Nanobody variants against an Entamoeba nuclear matrix protein

The target was the putative serine/arginine regulated nuclear matrix protein from Entamoeba.

Target sequence: MFKGTSIEQDPHFSDKREKLKKSMTFPENFYQKVDFNKVNIEVMRAWITSKIIDILEVDDDILVNTIVGFIEENGNETDPRDLEIDLEAFLGDKTNEFVEELWGLCQMGEKSKDGIPECLKKAAEEREARKRRDKEKGGYQPKYRRTERSESRERNKKK

Starting nanobody (VHH), numbered sequentially rather than by an antibody scheme: QLQLVESGGGLVQAGGSLRLSCTASGFTAVMGWFRQGPGKEREFVASILVRRGSTYYADSVKGRFTISRDNAKNTLYLQMNSLKSEDTAVYYCAANQQYKLGYFSLFGGYDYWGKGTRVTVSS

Folding the sequences together gives this model.
């Protein structure tokens, strides 16, 4: 009985990969390293999870763990060009957009004091402010009872 | 250790159909079918991402073969229709328990392999 050989164990695999990388065009910021000691990896995990769900319409936690593990394993040597190549089989035509957005966020997180990208902080603050406005707008009206009981057309499904 | 057991091979007439099965003894993230014809190198046939259900096919079988999975039975299938003599091969089930990042990872680089099941297509 034989065991199959991993592609990464093929002595010619790294040559093909490097040729592919040389033939591709990448954003200029892909050539700038990120000090991942300065990046909040758990915030990035949450963002990756949400984005993968948006792209795939399923929660593929295996893929999320794989992406986060790649970053953790490579640390400051993490190369977004490798991610763009490697994720094509999983994300298809959304790969470039995903990796470009991910890398931009990592760079923002690196520059932030707490490792959290500023645009994610602003989104969280705006979400909280909207909740407060919605709470005040829909404030209690004790003289009035809503008789809305799961009406037909809009009784709809949430999964 | 993950084990993969294929079944369903046999002798079939050209133009006929056959369904292969592969039962996995544990968790799989990616599963696939490969084949090795007489005097040929082993080649990719089809693969599936278990969680999402996305499927991938070699050009030579696209439109004729369908890969699928029954999650409850932890069993991978290959429905082979419109069989040709060049489909004669030993068919192998393969799997990984993690995604392997790499352009070629869904088409190769599998760590776990079954013993294979023989398919012979006669004229």
């Amino acid at each position: 009985m034989f065991k199959g050989t991993s592609i990464e164990q093929d002595p010619h695999f790294s040559d093909k990969r490097e040729k592919l990388k040389k033939s591709m065009t990448f954003p200029e910021n892909f050539y700038q390293k990120v000090d991942f000691n300065k990046v909040n990896i758990e915030v990035m995990r949450a963002w990756i999870t949400s984005k993968i769900i948006d792209i795939l319409e399923v929660d593929d936690d295996i893929l999320v763990n794989t992406i986060v593990g790649f970053i953790e394993e490579n640390g400051n040597e993490t190369d977004p060009r490798d991610l763009e190549i490697d994720l094509e089989a999983f994300l298809g035509d959304k790969t470039n957009e995903f990796v470009e957005e991910l890398w931009g966020l990592c760079q923002m997180g690196e520059k932030s004091k707490d490792g959290i990208p500023e645009c994610l902080k602003k989104a969280a603050e705006e979400r909280e402010a909207r909740k407060r406005r919605d709470k005040e707008k829909g404030g209690y009206q004790p003289k009035y009872r809503r008789t809305e009981r799961s009406e037909s057309r809009e009784r709809n499904k949430k999964k | 250790q993950l084990q993969l057991v294929e079944s369903g091979g046999g002798l079939v007439q050209a133009g006929g159909s056959l369904r292969l099965s592969c039962t996995a003894s544990g968790f799989t993230a990616v599963m696939g079918w490969f084949r090795q014809g007489p005097g040929k190198e082993r080649e990719f046939v089809a693969s599936i991402l278990v969680r999402r259900g996305s499927t991938y096919y070699a050009d030579s079988v696209k439109g004729r073969f369908t890969i699928s999975r029954d999650n409850a039975k932890n069993t991978l299938y290959l429905q082979m229709n419109s069989l040709k003599s060049e489909d004669t091969a030993v068919y192998y089930c393969a799997a990984n328990q993690q995604y392997k990042l790499g352009y070629f990872s869904l088409f190769g680089g599998y760590d776990y392999w079954g013993k294979g099941t023989r398919v012979t297509v006669s004229s």

All structures and binding outcomes described here were computed, and none was measured.

(1) Ala29Asp/Asp111Asn ranked worse than the starting design, which remained the current lead. Binder Ala29 had rested against target Ile62, whereas binder Asp111 had no stable partner. The mutant could not be placed reliably on the target. A carboxylate beside the nonpolar isoleucine was a plausible cause, although the substitutions were not tested separately.

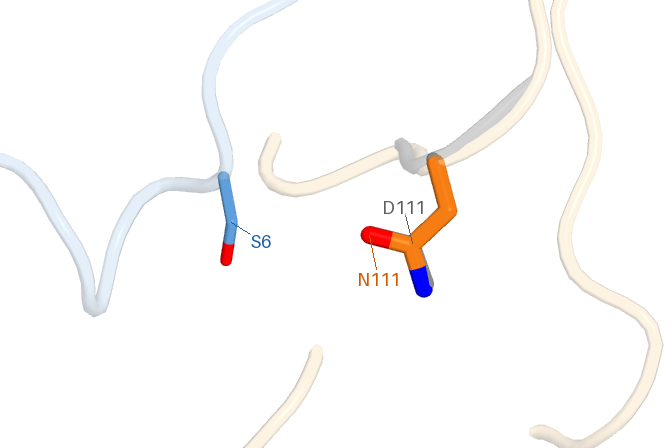
Asp111Asn near target Ser6, with the mutant laid onto the earlier pose, the old side chain in gray, the new one in orange and the target in blue. Only one of the repeated predictions is pictured each time, with dashes for its possible hydrogen bonds; some don't hold up in repeat predictions, and the text doesn't count them.

(2) Leu49Glu was computed to be unfavorable. The leucine had packed against target Phe90, and no dependable binding mode emerged with glutamate. This single substitution suggested that the aromatic ring was better served by a hydrophobic neighbor than by a charge that is costly to bury.

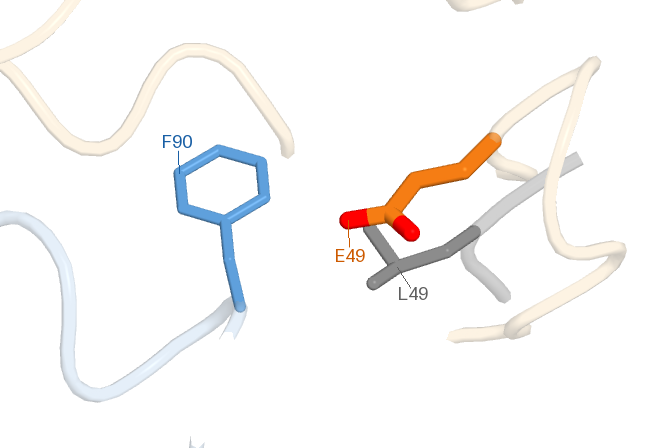
Leu49Glu beside target Phe90.

(3) With Tyr56Arg/Leu101Lys, the modelled interface deteriorated. Binder Tyr56 had formed a hydrogen bond to the backbone of target Ala89, and binder Leu101 had lain against the target's helical residues Thr66, Phe70 and Asp86. The mutant's placement was uncertain. Long, charged side chains may have suited this partly nonpolar surface poorly despite the nearby aspartate, but either substitution could have been responsible.

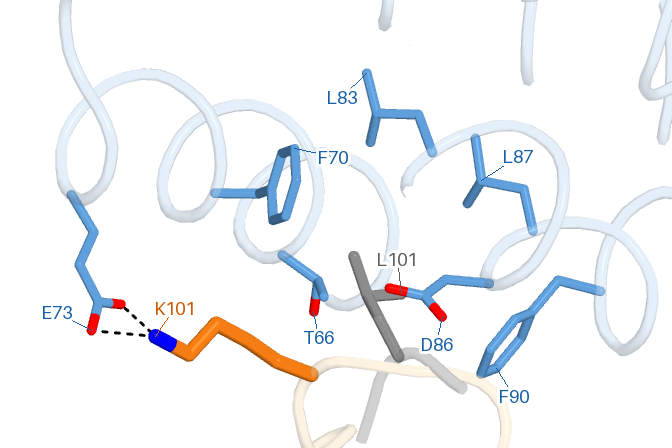
Leu101Lys among target Thr66, Phe70, Glu73, Leu83, Asp86, Leu87 and Phe90.

(4) Arg51Pro/Asp111Ser ranked about level with the current lead and was not retained. Binder Arg51 had contacted target Asp60 and Ile62 and formed a salt bridge with target Asp61. In a shifted pose, proline kept only the Asp60 contact, and binder position 111 still had no consistent partner. The salt bridge therefore appeared dispensable in this setting.

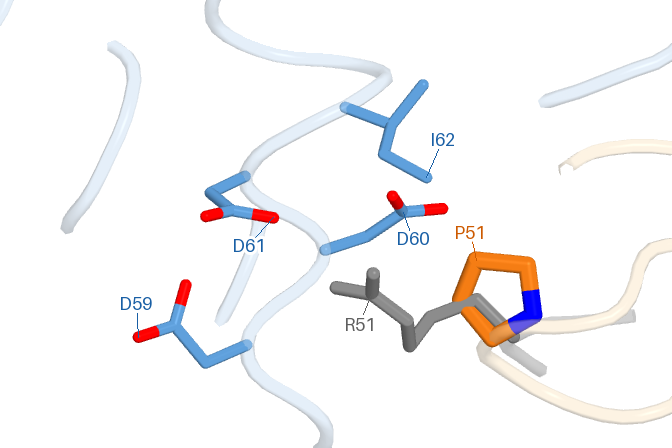
Arg51Pro with target Asp59, Asp60, Asp61 and Ile62.

(5) Tyr56Phe/Tyr99Lys came out far behind in the prediction. Binder Tyr99 had hydrogen-bonded to target Asp60 and packed against that residue, Ile62, Leu63, Thr66 and Phe90. Lysine exchanged the broad ring for a flexible, charged chain at a largely hydrophobic site, while phenylalanine removed the hydroxyl from binder position 56. No reliable complex was obtained, and the two effects could not be separated.

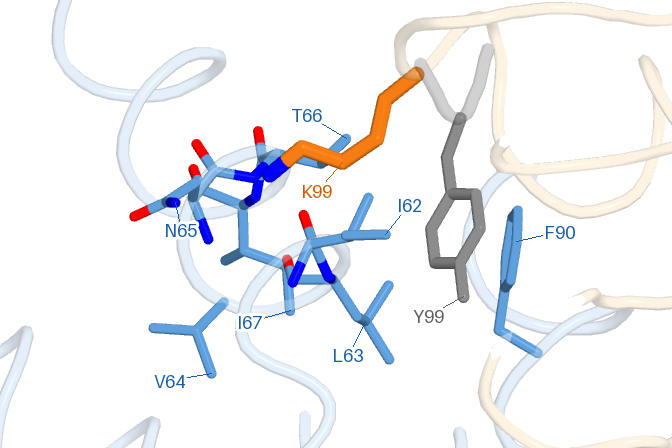
Tyr99Lys, laid onto the earlier pose, with target residues including Ile62, Leu63, Thr66 and Phe90.

(6) With Ala29Leu/Arg52Tyr, the modelled interface improved, and this mutant became the current lead. Binder Leu29 kept the contact with target Ile62 using a larger nonpolar side chain. Binder Arg52 had touched target Leu56 and hydrogen-bonded to the backbone of Phe90; the tyrosine lay against target Leu56, Val58 and Asp60 and hydrogen-bonded to Asp60. Elsewhere, binder Arg51 gained a salt bridge to target Asp60, and binder Tyr103 reached target Ile85. Fuller packing probably helped, though neither substitution could be credited alone.

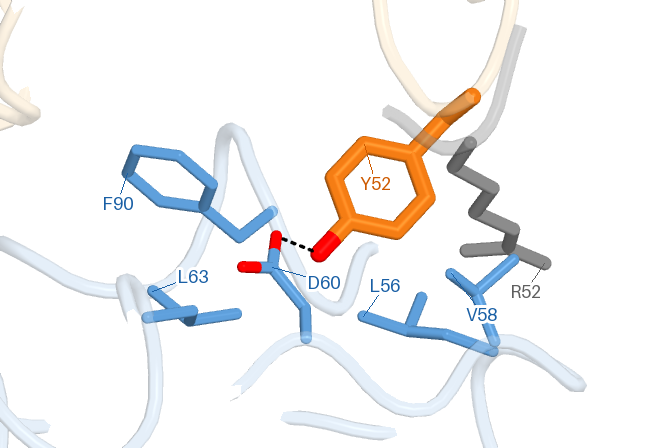
Arg52Tyr with target Leu56, Val58, Asp60, Leu63 and Phe90.

(7) For Arg51Ile/Tyr99Leu/Gly102Ala, the predicted effect was strongly negative. Binder Arg51 had paired with target Asp60 and Asp61, binder Tyr99 had spanned target Asp60, Ile62, Leu63 and Phe90, and binder Gly102 had only grazed target Asp86. The mutant had no well-defined pose. Since the arginine had been replaced without evident cost in mutant 4, loss of the tyrosine was a likelier cause, although the added methyl group at binder position 102 could also have mattered.

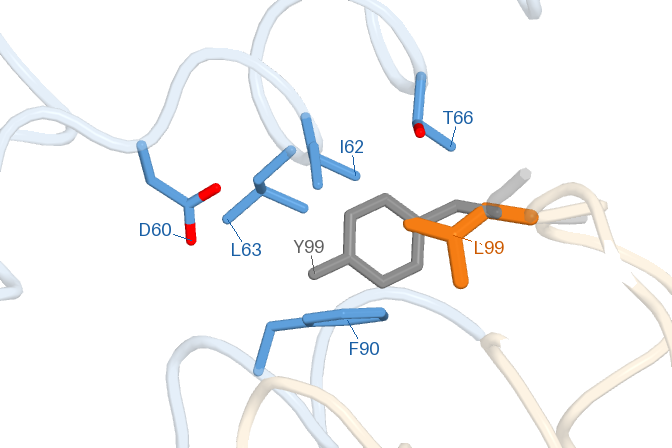
Tyr99Leu with target Asp60, Ile62, Leu63, Thr66 and Phe90.

(8) Tyr99Met/Tyr103Ile ranked far worse than the current lead. The substitutions removed two binder rings, one from the site around target Leu63 and Phe90 and the other from target Ile85, and the binding geometry became uncertain. Both replacements were nonpolar, suggesting that hydrophobicity alone was insufficient at one or both positions.

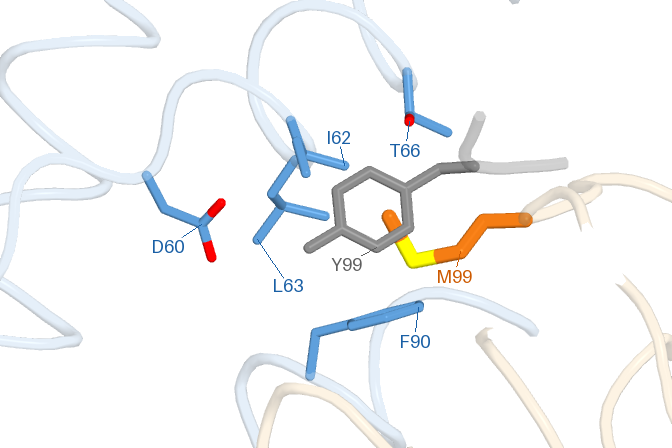
Tyr99Met with target Asp60, Ile62, Leu63, Thr66 and Phe90.

(9) Phe104Gln/Leu106Ser/Phe107Val came out ahead in the prediction, and all three substitutions were carried forward. Binder Phe104 had contacted target Ile7, Phe13 and Lys16, binder Leu106 had met target Ala89, and binder Phe107 had brushed target Ile7. The nanobody now sat differently: its Gln104 and Ser106 lightly touched target Phe90 and Pro11, respectively, and its Val107 packed against target Phe2. Binder Tyr103 gained a hydrogen bond to Asp10 and packing with Pro11 in a target loop, and binder Leu101 reached target Leu87. Meanwhile, binder Arg51 lost target Asp61 and Ile62, and binder Tyr52 lost target Val58. The benefit may have come from this rearrangement as a whole.

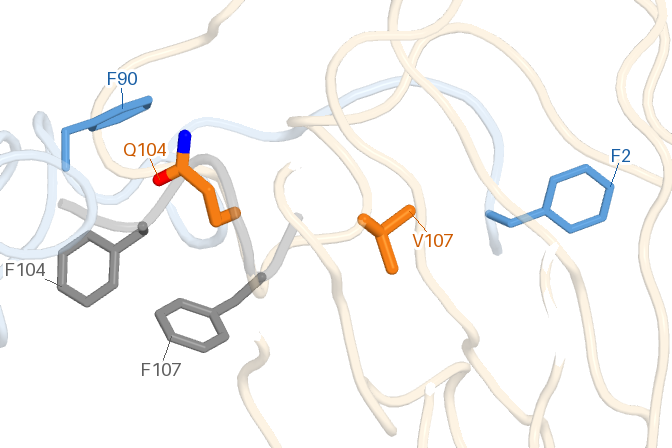
Phe104Gln and Phe107Val with target Phe2 and Phe90, the previous binder being laid onto the new pose.

(10) Tyr99Gln/Gln104Ala/Val107Tyr was computed to be highly unfavorable. No trustworthy pose was found. Glutamine at binder position 99 could still form hydrogen bonds but lacked a ring to cover target Ile62, Leu63, Thr66 and Phe90. Binder Gln104 had little contact to lose, whereas a bulky tyrosine in place of Val107, next to target Phe2, may have added to the cost.

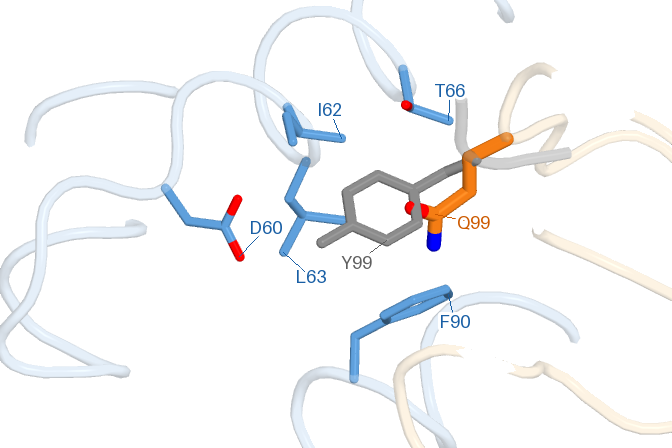
Tyr99Gln with target Asp60, Ile62, Leu63, Thr66 and Phe90.

(11) With Tyr99Leu/Tyr103Phe, the modelled interface deteriorated sharply. In an altered pose, binder Leu99 still met target Ile62, Thr66 and Phe90 but no longer Asp60 or Leu63. Binder Phe103, lacking the hydroxyl, left target Asp10 and Pro11 for Ile7. Binder Arg51 and Tyr52 also lost their packing against target Asp60 and Leu56, respectively. The reach and polar tip of one or both replaced tyrosines probably helped to position the nanobody.

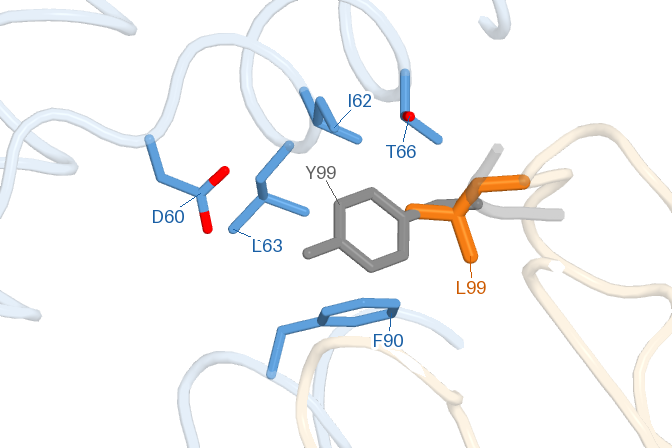
Tyr99Leu shown against target Asp60, Ile62, Leu63, Thr66 and Phe90.

(12) Leu29Met ranked far worse than the current lead. Leucine had packed against target Ile62, and the methionine mutant could not be positioned with confidence. A branched side chain may have fitted better than a longer, flexible one, but the contacts did not explain so large an effect.

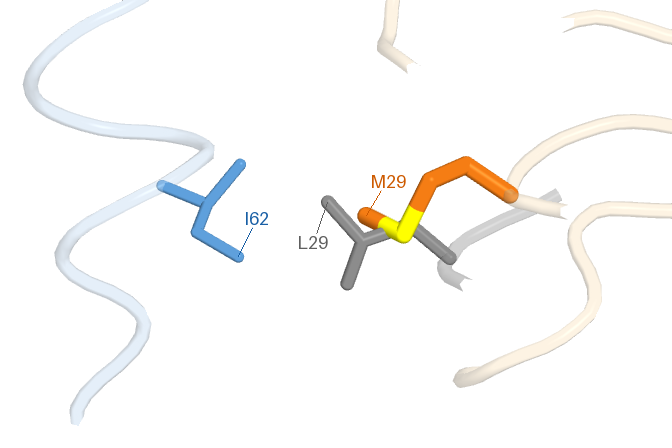
Leu29Met beside target Ile62.

(13) Leu49Arg/Tyr99Asp/Tyr103Thr fell far behind in the prediction. Two binder residues that had packed against target Phe90 became charged, with the new aspartate at risk of repulsion by target Asp60. Threonine was also much shorter than the tyrosine that had reached target Asp10 and Pro11. The complex was poorly defined, and any of the three substitutions could have contributed.

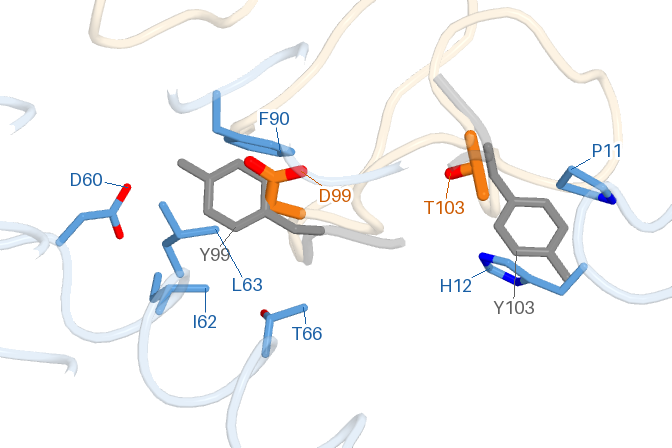
Tyr99Asp and Tyr103Thr, laid onto the earlier pose, with target Pro11, His12, Asp60, Ile62, Leu63, Thr66 and Phe90.

(14) The predicted effect of Tyr103Lys was negative. The tyrosine's hydrogen bond to target Asp10 and its packing against Asp10 and Pro11 disappeared, the nanobody moved, and lysine found no lasting partner. A charge complementary to the aspartate apparently could not replace a rigid ring bearing a hydroxyl.

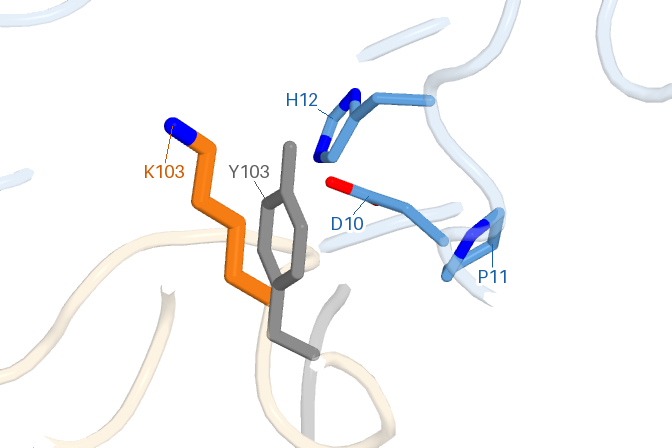
Tyr103Lys with target Asp10, Pro11 and His12.

(15) Gln104Phe was computed to be favorable and was retained. Where glutamine had only skimmed target Phe90, the restored phenylalanine packed against it, a different partner from those it had before mutant 9. Binder Tyr52 also reached target Phe90, and binder Ser54 gained packing with target Ala89 and a hydrogen bond to its backbone. Binder Arg51 and Tyr99 lost their packing against target Asp60, and Tyr99 lost its hydrogen bond as well. Enclosing the target ring presumably outweighed these losses, which suggested that Tyr99 mattered more for its ring than for that bond.

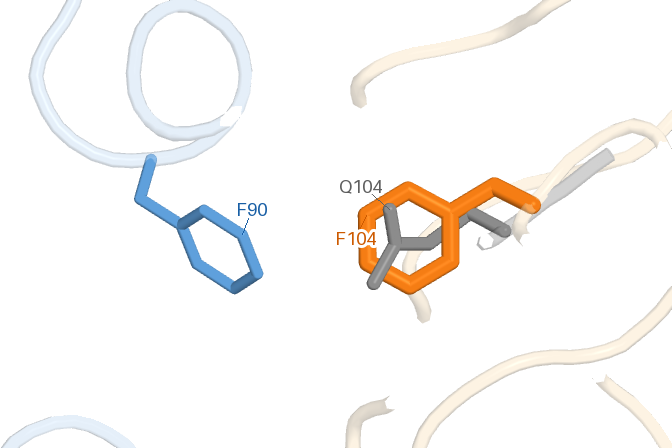
Gln104Phe beside target Phe90.

Mutant 15 was the best design overall and ranked far better than the start in the prediction. Its net substitutions were Ala29Leu/Arg52Tyr/Leu106Ser/Phe107Val.

Final sequence: QLQLVESGGGLVQAGGSLRLSCTASGFTLVMGWFRQGPGKEREFVASILVRYGSTYYADSVKGRFTISRDNAKNTLYLQMNSLKSEDTAVYYCAANQQYKLGYFSSVGGYDYWGKGTRVTVSS

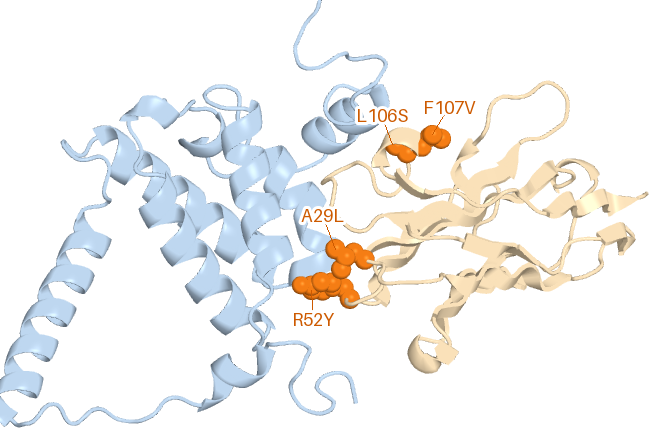
The final complex, with the target in pale blue, the binder in pale orange and the side chains that differ from the start as orange spheres.

The predictions favored a binder that surrounded target Phe90 with nonpolar and aromatic side chains, here Leu49, Tyr52, Tyr99, Leu101 and Phe104. Binder Tyr99 and Leu101 extended this packing across the neighboring helical surface, and binder Leu29 covered target Ile62. The favored polar contacts joined binder Arg51 and Tyr52 to target Asp60, binder Tyr103 to target Asp10, and binder Ser54 to the backbone of target Ala89, although the arginine had appeared replaceable in the starting design. Single substitutions argued against glutamate at binder position 49, methionine at 29 and lysine at 103, and for phenylalanine over glutamine at 104. Charges at binder positions 29, 56 and 101 were disfavored only in combined mutants, so the evidence there was weaker. Above all, the predictions favored keeping binder Tyr99: although it was never changed alone, every mutant that replaced it ranked far worse.